The starting design is a 63-residue minibinder whose two helices lie against a mostly helical surface of an RNA polymerase sigma factor from Lactobacillaceae. The target sequence may represent just one domain of that protein.

Starting design: NNLSPVKAILIDRAIMVEDQVDFLEQLMKFAKEDGDEEIYQIFKEHYEEKEKELEKLEELIQQ

Target: MELRGYLIKRGASLEVAEDIVQDTFMKVLEMELVLPPEKLRPYLYRIVWSTYIDWCRRENRWEQLVNEALGPNLETTSFPTSPFLIELTGSLRRLRPHEQQLLVYRYHQRWSMRRIARVLGTSPAAVKMRLQRLQRKLRKYLEED

Predicted structure:
Amino acid sequence: MELRGYLIKRGASLEVAEDIVQDTFMKVLEMELVLPPEKLRPYLYRIVWSTYIDWCRRENRWEQLVNEALGPNLETTSFPTSPFLIELTGSLRRLRPHEQQLLVYRYHQRWSMRRIARVLGTSPAAVKMRLQRLQRKLRKYLEED
Amino acid sequence: NNLSPVKAILIDRAIMVEDQVDFLEQLMKFAKEDGDEEIYQIFKEHYEEKEKELEKLEELIQQ
Repeated sequence: MELRGYLIKRGASLEVAEDIVQDTFMKVLEMELVLPPEKLRPYLYRIVWSTYIDWCRRENRWEQLVNEALGPNLETTSFPTSPFLIELTGSLRRLRPHEQQLLVYRYHQRWSMRRIARVLGTSPAAVKMRLQRLQRKLRKYLEED
Repeated sequence: NNLSPVKAILIDRAIMVEDQVDFLEQLMKFAKEDGDEEIYQIFKEHYEEKEKELEKLEELIQQ
């Protein structure tokens, strides 16, 4: 709980802070670390902060690409600022709607393979295979021009 | 590759263990930066256990 408040005070949304803290606690519990909580706590603060910073860097990059290509608002005209973004936008729109939705789950919303699998009613392995096929498909589209 | 239910479970477990390995690497890095050798060794022991588990999972998946 205090870890969530720490991230919120530093700019994280409630949803993002909750996801990071929950994921961190699940890892600690699953590993059964043999360490007094007071000794572990300082490292947990550093981990959730580092995770949030990494999330911000990835979100800024992929959110811009996804929002400009697929749009959080389909009625809004987004103007890509680079030649690569223009080509990526065209390639992303050639994907089927459910393929685009999968990219939104993974890269915009930053869902884990397991969370995506649960929502889609499939296995994490199937999600990973779909994402790998999408990546290859996008690479092929980009190489065409 | 045939995605049997057993293989899917193994891959799911491997993904989770990979995340745990990355998490422990970060903890080890922080403990080393702080010069906390005792805590570093505790994290390192867990890291080595998880690496061995990941190795076994990868062998089972690739059969």

On the binder's first helix, Phe23 nestles among target Thr24, Lys27, Val28, Met31 and Ile47. Binder Leu27 and Phe30 cover target Tyr43 and Ile47, while binder Glu33 and Asp34 form salt bridges with target Arg46. The second helix reaches target Tyr43 and the target loop bearing Leu33 and Leu35.

Plausible as they may seem, all structures and binding effects here are computed, not measured. Each trial is compared with the parent sequence, meaning the best design so far. Residues belong to the binder unless marked as the target's.

Problem 1. What does p.Ile11Thr, in the first helix, do?

Solution. It is predicted to be harmless, and the parent sequence stays. Neither isoleucine nor the smaller, more polar threonine keeps a steady contact with the target, which probably explains the indifference.

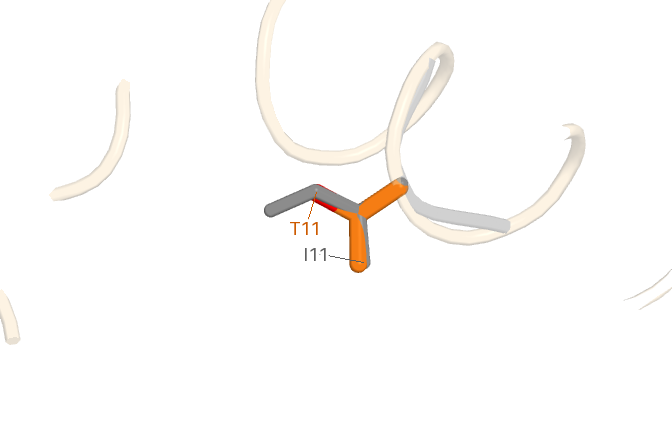
The p.Ile11Thr site, with no target residue near enough to draw; close-ups show old side chains in gray, new ones in orange and target residues in blue. Only one of the repeated predictions is pictured each time, with dashes for its possible hydrogen bonds; the text counts only contacts that most of the models share.

Problem 2. How does p.Asp19Tyr, further along that helix, fare?

Solution. It underperforms in silico and is dropped. Asp19 only grazes target Lys27, yet with tyrosine there the binder cannot be placed reliably. Trading a small acid for a bulky ring may sacrifice attraction to a basic part of the target.

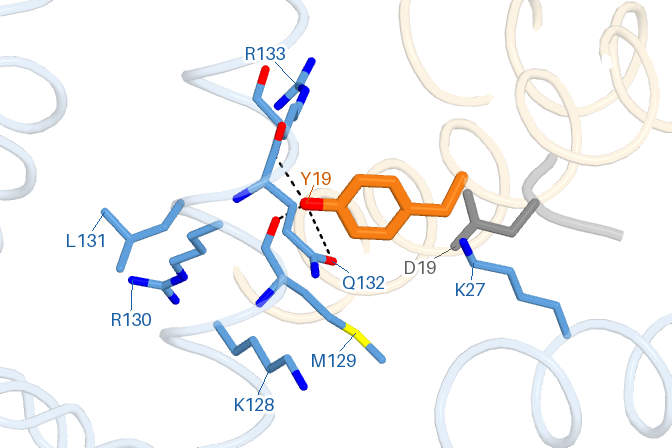
The p.Asp19Tyr site, with target residues including Lys27, Met129, Gln132 and Arg133.

Problem 3. What follows from p.Asp34Glu, at the end of the first helix?

Solution. The variant performs about as well as the parent sequence in silico and is not kept. The binder shifts, but glutamate makes the same salt bridge to target Arg46 as aspartate. With the charge preserved, an extra methylene group seems tolerable.

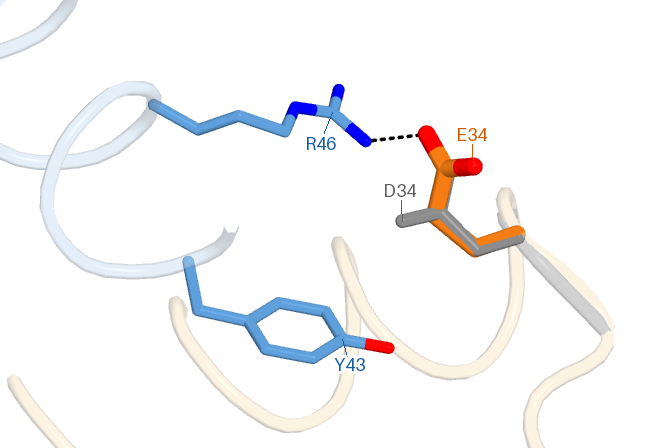
The p.Asp34Glu mutation beside target Tyr43 and Arg46.

Problem 4. Does p.Leu27Ile, in the first helix, make a difference?

Solution. The swap is predicted to be harmless, without earning a place. Isoleucine, like leucine, rests against target Tyr43 and Ile47. The binder moves, parting Gln26 from target Ile47 and Phe43 from target Tyr43, but either aliphatic shape appears to serve this hydrophobic patch.

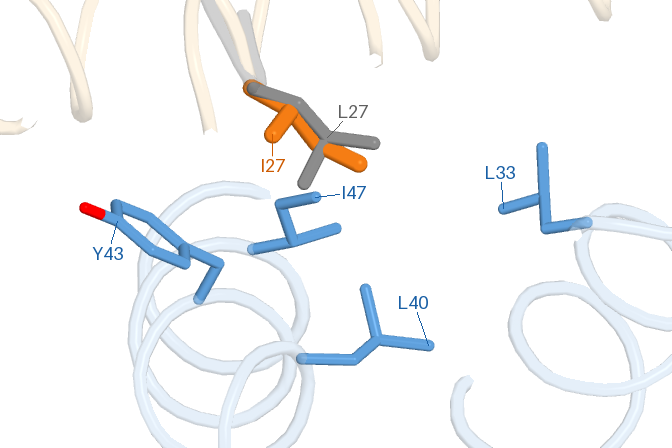
The p.Leu27Ile mutation among target Leu33, Leu40, Tyr43 and Ile47.

Problem 5. What happens when p.Phe23Glu, p.Leu27Ala and p.Asp34Asn in the first helix join p.Ile39Leu in the second?

Solution. The combination is predicted to be harmful and is discarded. No dependable binding arrangement emerges, so only the old contacts offer clues. Glutamate brings a charge to Phe23's largely nonpolar site, alanine has less bulk to cover target Tyr43 and Ile47, and asparagine cannot form a salt bridge with target Arg46. The change at Ile39, which touches target Leu35, Lys39 and Tyr43, is chemically milder, but no single cause is isolated.

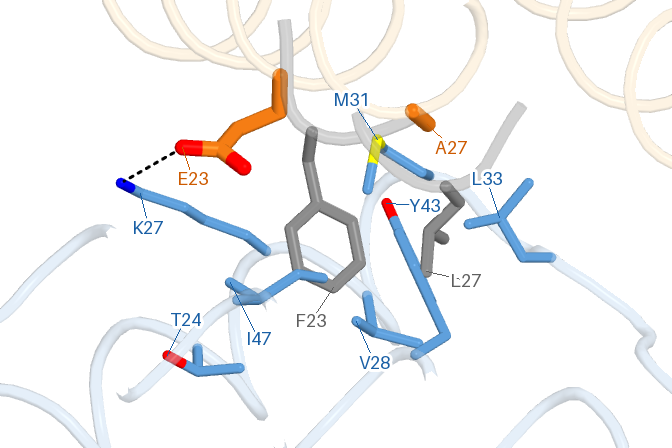
The p.Phe23Glu and p.Leu27Ala mutations, with target residues including Val28, Met31, Tyr43 and Ile47.

Problem 6. How do p.Leu3Ile, p.Asp19Gln, p.Phe23Glu and p.Lys50Val act together?

Solution. They underperform severely in silico, and none is retained. The binder's placement becomes uncertain. In the parent sequence, Leu3 in the opening loop has no steady partner, while Asp19 and second-helix Lys50 merely brush target Lys27 and Met31, respectively. Losing the well-surrounded Phe23 ring, as in the previous trial, is a likely but unproven cause.

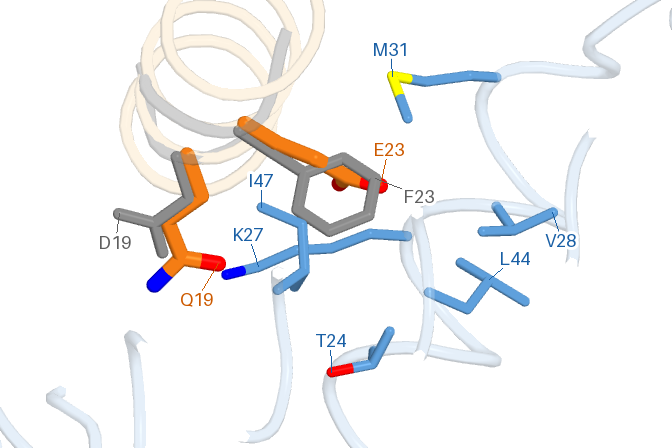
The p.Phe23Glu and p.Asp19Gln mutations laid onto the earlier pose, with target residues including Thr24, Lys27, Met31 and Ile47.

Problem 7. What is the effect of p.Ala31Leu with p.Asp34Ala, late in the first helix?

Solution. This pair is predicted to be very harmful and is set aside. Ala31 originally sits against target Tyr43 and Asp34 pairs with target Arg46, whereas the variant finds no convincing fit. Leucine may crowd the tyrosine, and alanine cannot supply the negative charge. Either or both could matter.

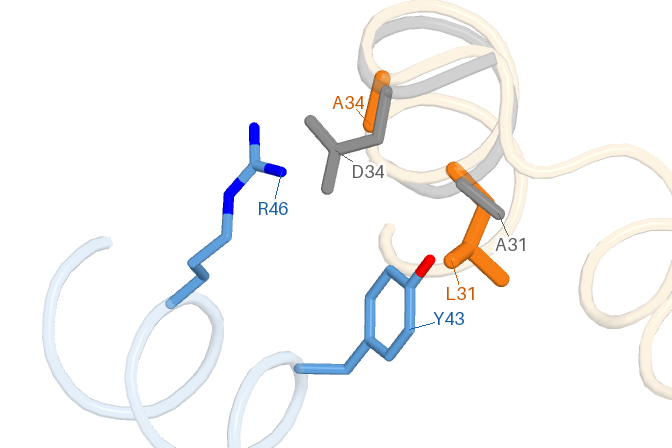
The p.Ala31Leu and p.Asp34Ala mutations laid onto the earlier pose, beside target Tyr43 and Arg46.

Problem 8. What comes of p.Asp12His, in the first helix?

Solution. Its predicted effect is neutral, so the parent sequence stands. Although the binder shifts, neither side chain holds a lasting target contact, suggesting that this acid contributes little at this stage.

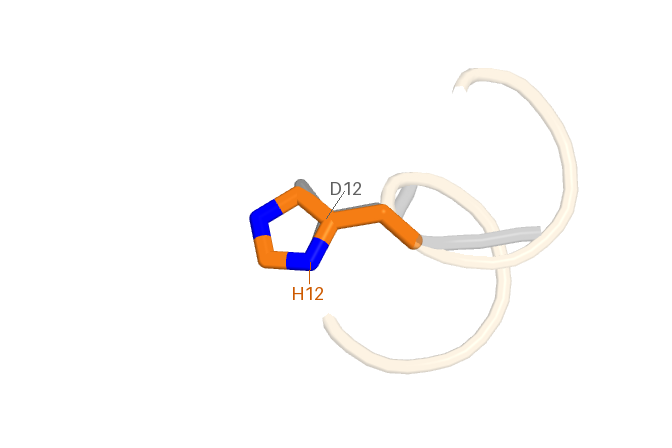
The p.Asp12His site, with no target residue close enough to show.

Problem 9. How does the design respond to p.Asp36Tyr, in the connecting loop, and p.His46Lys, in the second helix?

Solution. It underperforms by a wide margin in silico, and both mutations are dropped. Beforehand, Asp36 hydrogen-bonds to target Tyr43 and His46 leans on target Leu33. Afterwards the pose is too uncertain to read. A large ring may not reproduce the short acid's bond, and charged lysine may suit a leucine neighbor poorly, but the trial cannot separate these possibilities.

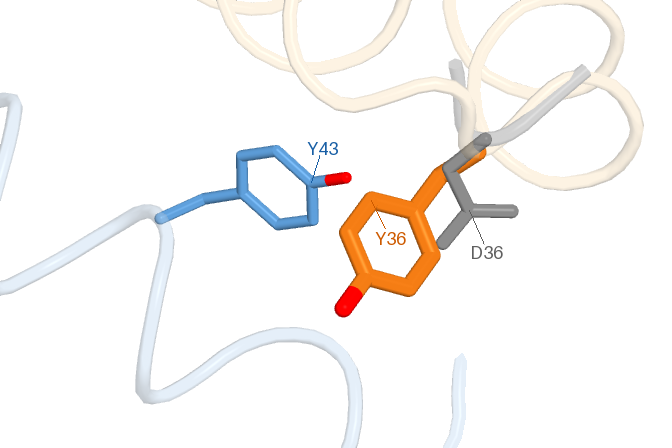
The p.Asp36Tyr mutation laid onto the earlier pose, beside target Tyr43.

Problem 10. What do p.Gln20His and p.Ile42Tyr, one on each helix, do together?

Solution. They are predicted to be helpful, and both enter the parent sequence. His20 preserves glutamine's hydrogen bond to target Glu30 and contact with target Met31, and also lies against target Lys27 and Glu30. Where Ile42 scarcely reaches the target loop, Tyr42 meets target Leu35 and hydrogen-bonds to the backbone of target Val34. The binder shifts, and Ile39 loses touch with target Lys39. Both new rings combine a flat packing surface with a polar group, so either could account for the gain.

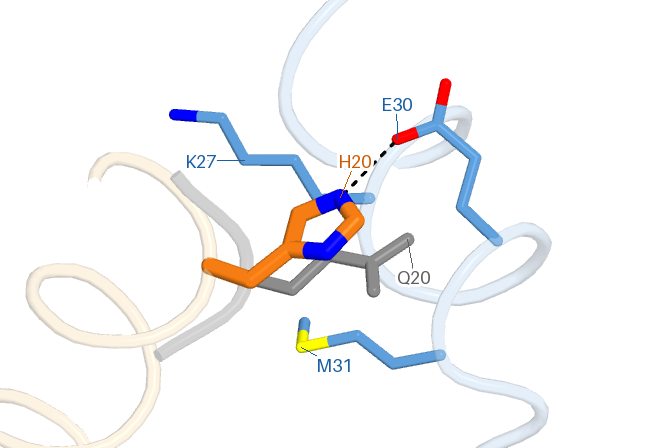
The p.Gln20His mutation with target Lys27, Glu30 and Met31.

Problem 11. What results from p.Val21Ile and p.Gln26Met in the first helix, plus p.Ile39Leu in the second?

Solution. The trio outperforms the parent sequence in silico and is carried forward. Position 21 remains without a steady partner. Met26 keeps glutamine's contact with target Ile47, arguably a better match for a nonpolar side chain. Leu39 still touches target Tyr43 and adds target Pro36.

Nearby, Ala31 exchanges its packing against target Tyr43 for a backbone hydrogen bond, Asp34 also bonds to that tyrosine, and Tyr42 leaves target Leu35. The benefit may lie in this collective resettling.

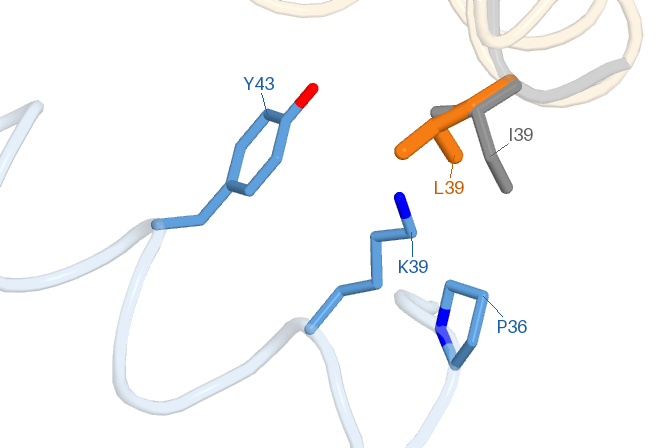
The p.Ile39Leu mutation with target Pro36, Lys39 and Tyr43.

Problem 12. How do p.Asn1Gly at the amino terminus, p.Ile9Ala and p.Met16Thr in the first helix, and p.Glu49Lys in the second fare?

Solution. Together they are predicted to be helpful, and all four join the parent sequence. None of these positions steadily engages the target before or after, so the contacts do not explain the result.

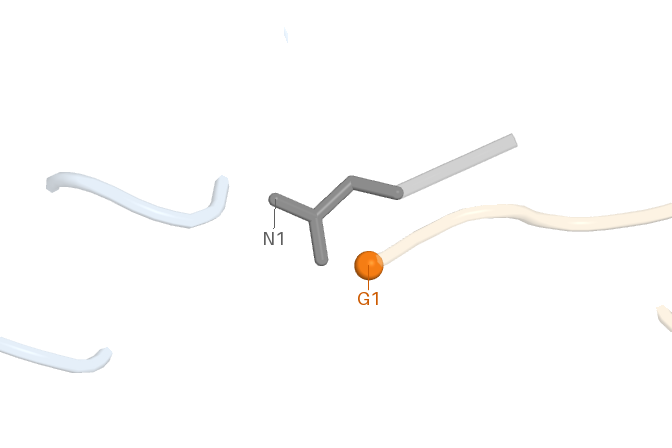
The p.Asn1Gly site, with no target residue within drawing range.

Problem 13. What does the first-helix mutation p.Asp19Gln do alone?

Solution. It underperforms in silico, so aspartate stays. In the current parent sequence, Asp19 forms salt bridges with target Lys27 and Arg136, whereas neutral glutamine only skims that lysine. Together with the earlier tyrosine result, this suggests that negative charge matters here.

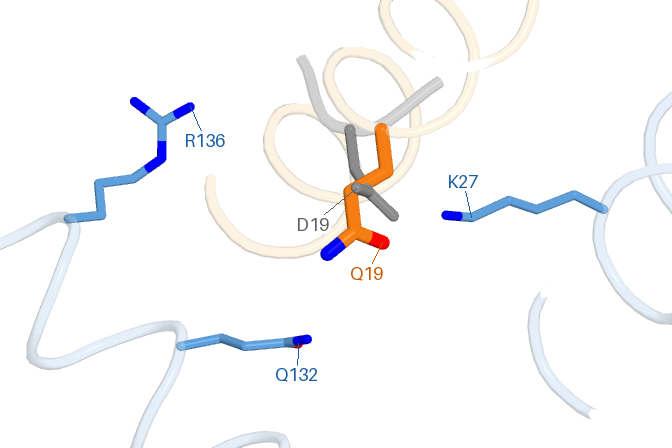
The p.Asp19Gln mutation with target Lys27, Gln132 and Arg136.

Problem 14. What about p.Leu3Asn in the opening loop, with p.Arg13Lys and p.Asp22Ser in the first helix?

Solution. The set is predicted to be harmless but is not adopted. Neither the old nor the new side chains have persistent target partners. Elsewhere Glu58 gains a salt bridge to target Lys140, without an evident overall benefit.

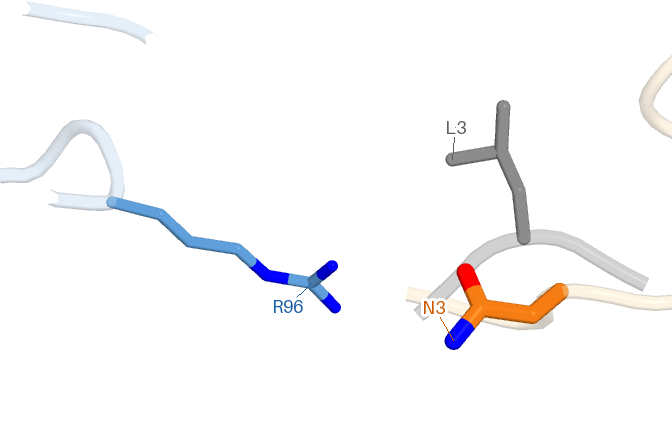
The p.Leu3Asn mutation with target Arg96.

Problem 15. How do p.Asp22Glu and p.Met26Pro in the first helix combine with the reversion p.Leu39Ile?

Solution. The variant greatly underperforms in silico and is rejected. Unlike aspartate, Glu22 forms salt bridges with target Arg58 and Arg139. Pro26 retains target Ile47 but loses methionine's contact with target Ser50, and Ile39 trades target Pro36 for target Leu35. The hydrogen bonds from Ala31 and Asp34 to target Tyr43 disappear. Proline lacks the backbone amide hydrogen that a helix relies on, making it a reasonable suspect, though it is not tested alone.

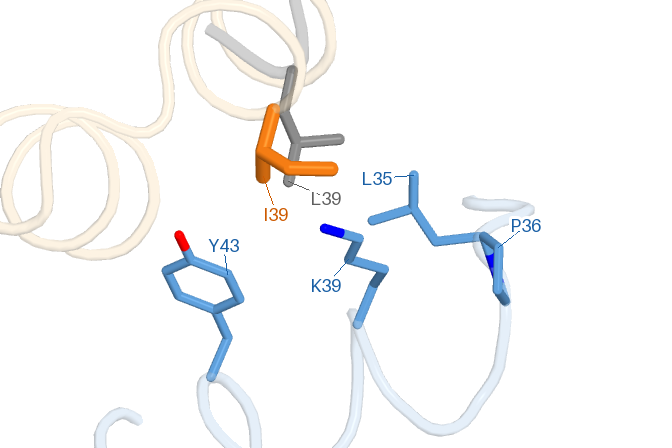
The p.Leu39Ile mutation with target Leu35, Pro36, Lys39 and Tyr43.

Problem 16. What happens with p.Asp22Tyr and p.Phe30Trp, both in the first helix?

Solution. They are predicted to be strongly harmful, leaving the parent sequence unchanged. Previously unengaged, position 22 gains a hydrogen bond to target Asp54. Trp30 keeps phenylalanine's contacts with target Tyr43, Arg46 and Ile47 and adds target Ser50. However, Met26 loses that serine, Leu24 loses target Leu33, and Ala31 loses its bond to target Tyr43. Although the second helix gains contacts with the target loop, the larger rings may disturb the first helix's fit.

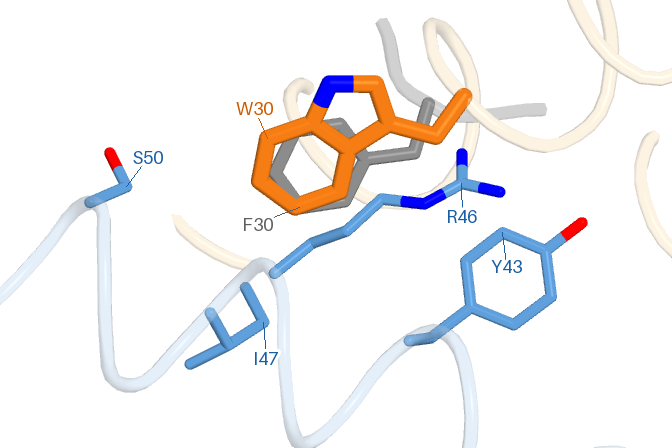
The p.Phe30Trp mutation with target Tyr43, Arg46, Ile47 and Ser50.

Problem 17. What does p.Val6Glu, early in the first helix, do?

Solution. In silico it roughly matches the parent sequence, which is retained. Neither valine nor glutamate steadily touches the target, so the added charge apparently has little to act on.

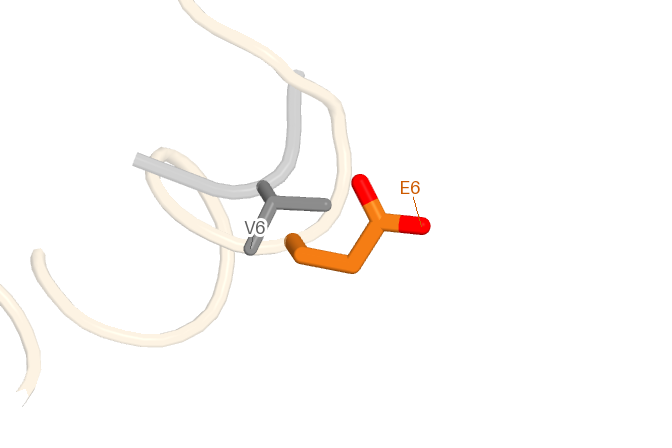
The p.Val6Glu site, with no target residue near enough to draw.

Problem 18. What does p.Ala8Glu, in the same stretch, do?

Solution. It outperforms the parent sequence in silico and is kept. Like alanine, Glu8 has no steady target partner. Elsewhere, His20 picks up contact with target Lys27, and Glu58 forms salt bridges with target Arg136 and Lys140. The effect appears indirect, and the contacts do not reveal how it arises.

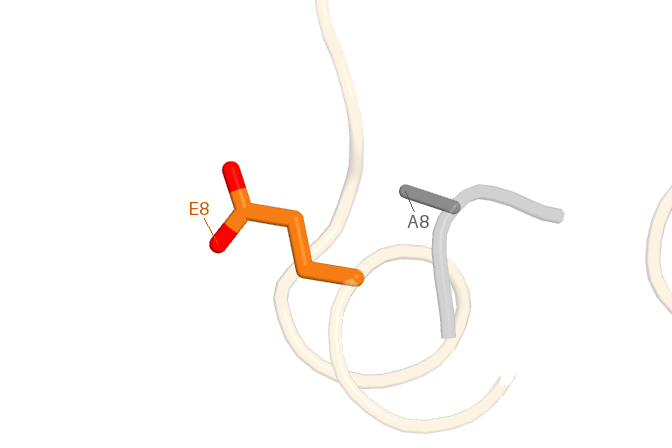
The p.Ala8Glu site, with no target residue close enough to show.

This variant is the best overall. It far outperforms the starting design in silico, and its interface is predicted with confidence. It carries p.Asn1Gly, p.Ala8Glu, p.Ile9Ala, p.Met16Thr, p.Gln20His, p.Val21Ile, p.Gln26Met, p.Ile39Leu, p.Ile42Tyr and p.Glu49Lys.

Final design: GNLSPVKEALIDRAITVEDHIDFLEMLMKFAKEDGDEELYQYFKEHYEKKEKELEKLEELIQQ

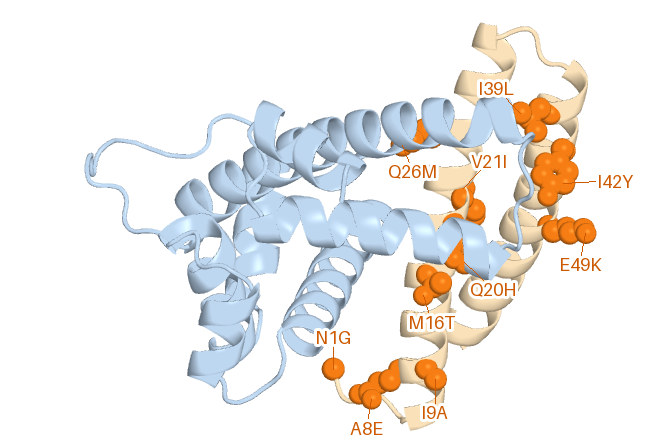
The final complex, with the target in pale blue, the binder in pale orange and side chains that differ from the start as orange spheres.

For this target, the predictions favor a hydrophobic stripe along the binder's first helix. Phe23, Leu24, Met26, Leu27 and Phe30 together cover target Met31, Tyr43 and Ile47, with isoleucine also tolerated at position 27. On the second helix, Leu39, Phe43 and His46 line the target loop. Rings that can hydrogen-bond are favored as a pair: His20 toward target Glu30, and Tyr42 toward the backbone of target Val34.

Around this stripe, the predictions favor acids facing the target's basic residues. Asp19, near target Lys27, has the most direct support. Position 34 accepts either aspartate or glutamate, joining Glu33 at target Arg46. In the final model, Asp12, Glu18 and Glu58 also engage the target's basic stretch of Arg133, Arg136, Arg139 and Lys140, while Asp36 pairs with target Lys39.

The predictions argue against removing the charge at position 19. From combined mutations, and so less certainly, they also disfavor an acid at 23, proline at 26, extra bulk at 30, 31 or 36, a neutral residue at 34, and lysine at 46. New contacts appear to be a poor trade when they unsettle the first helix's fit against target Tyr43 and Ile47.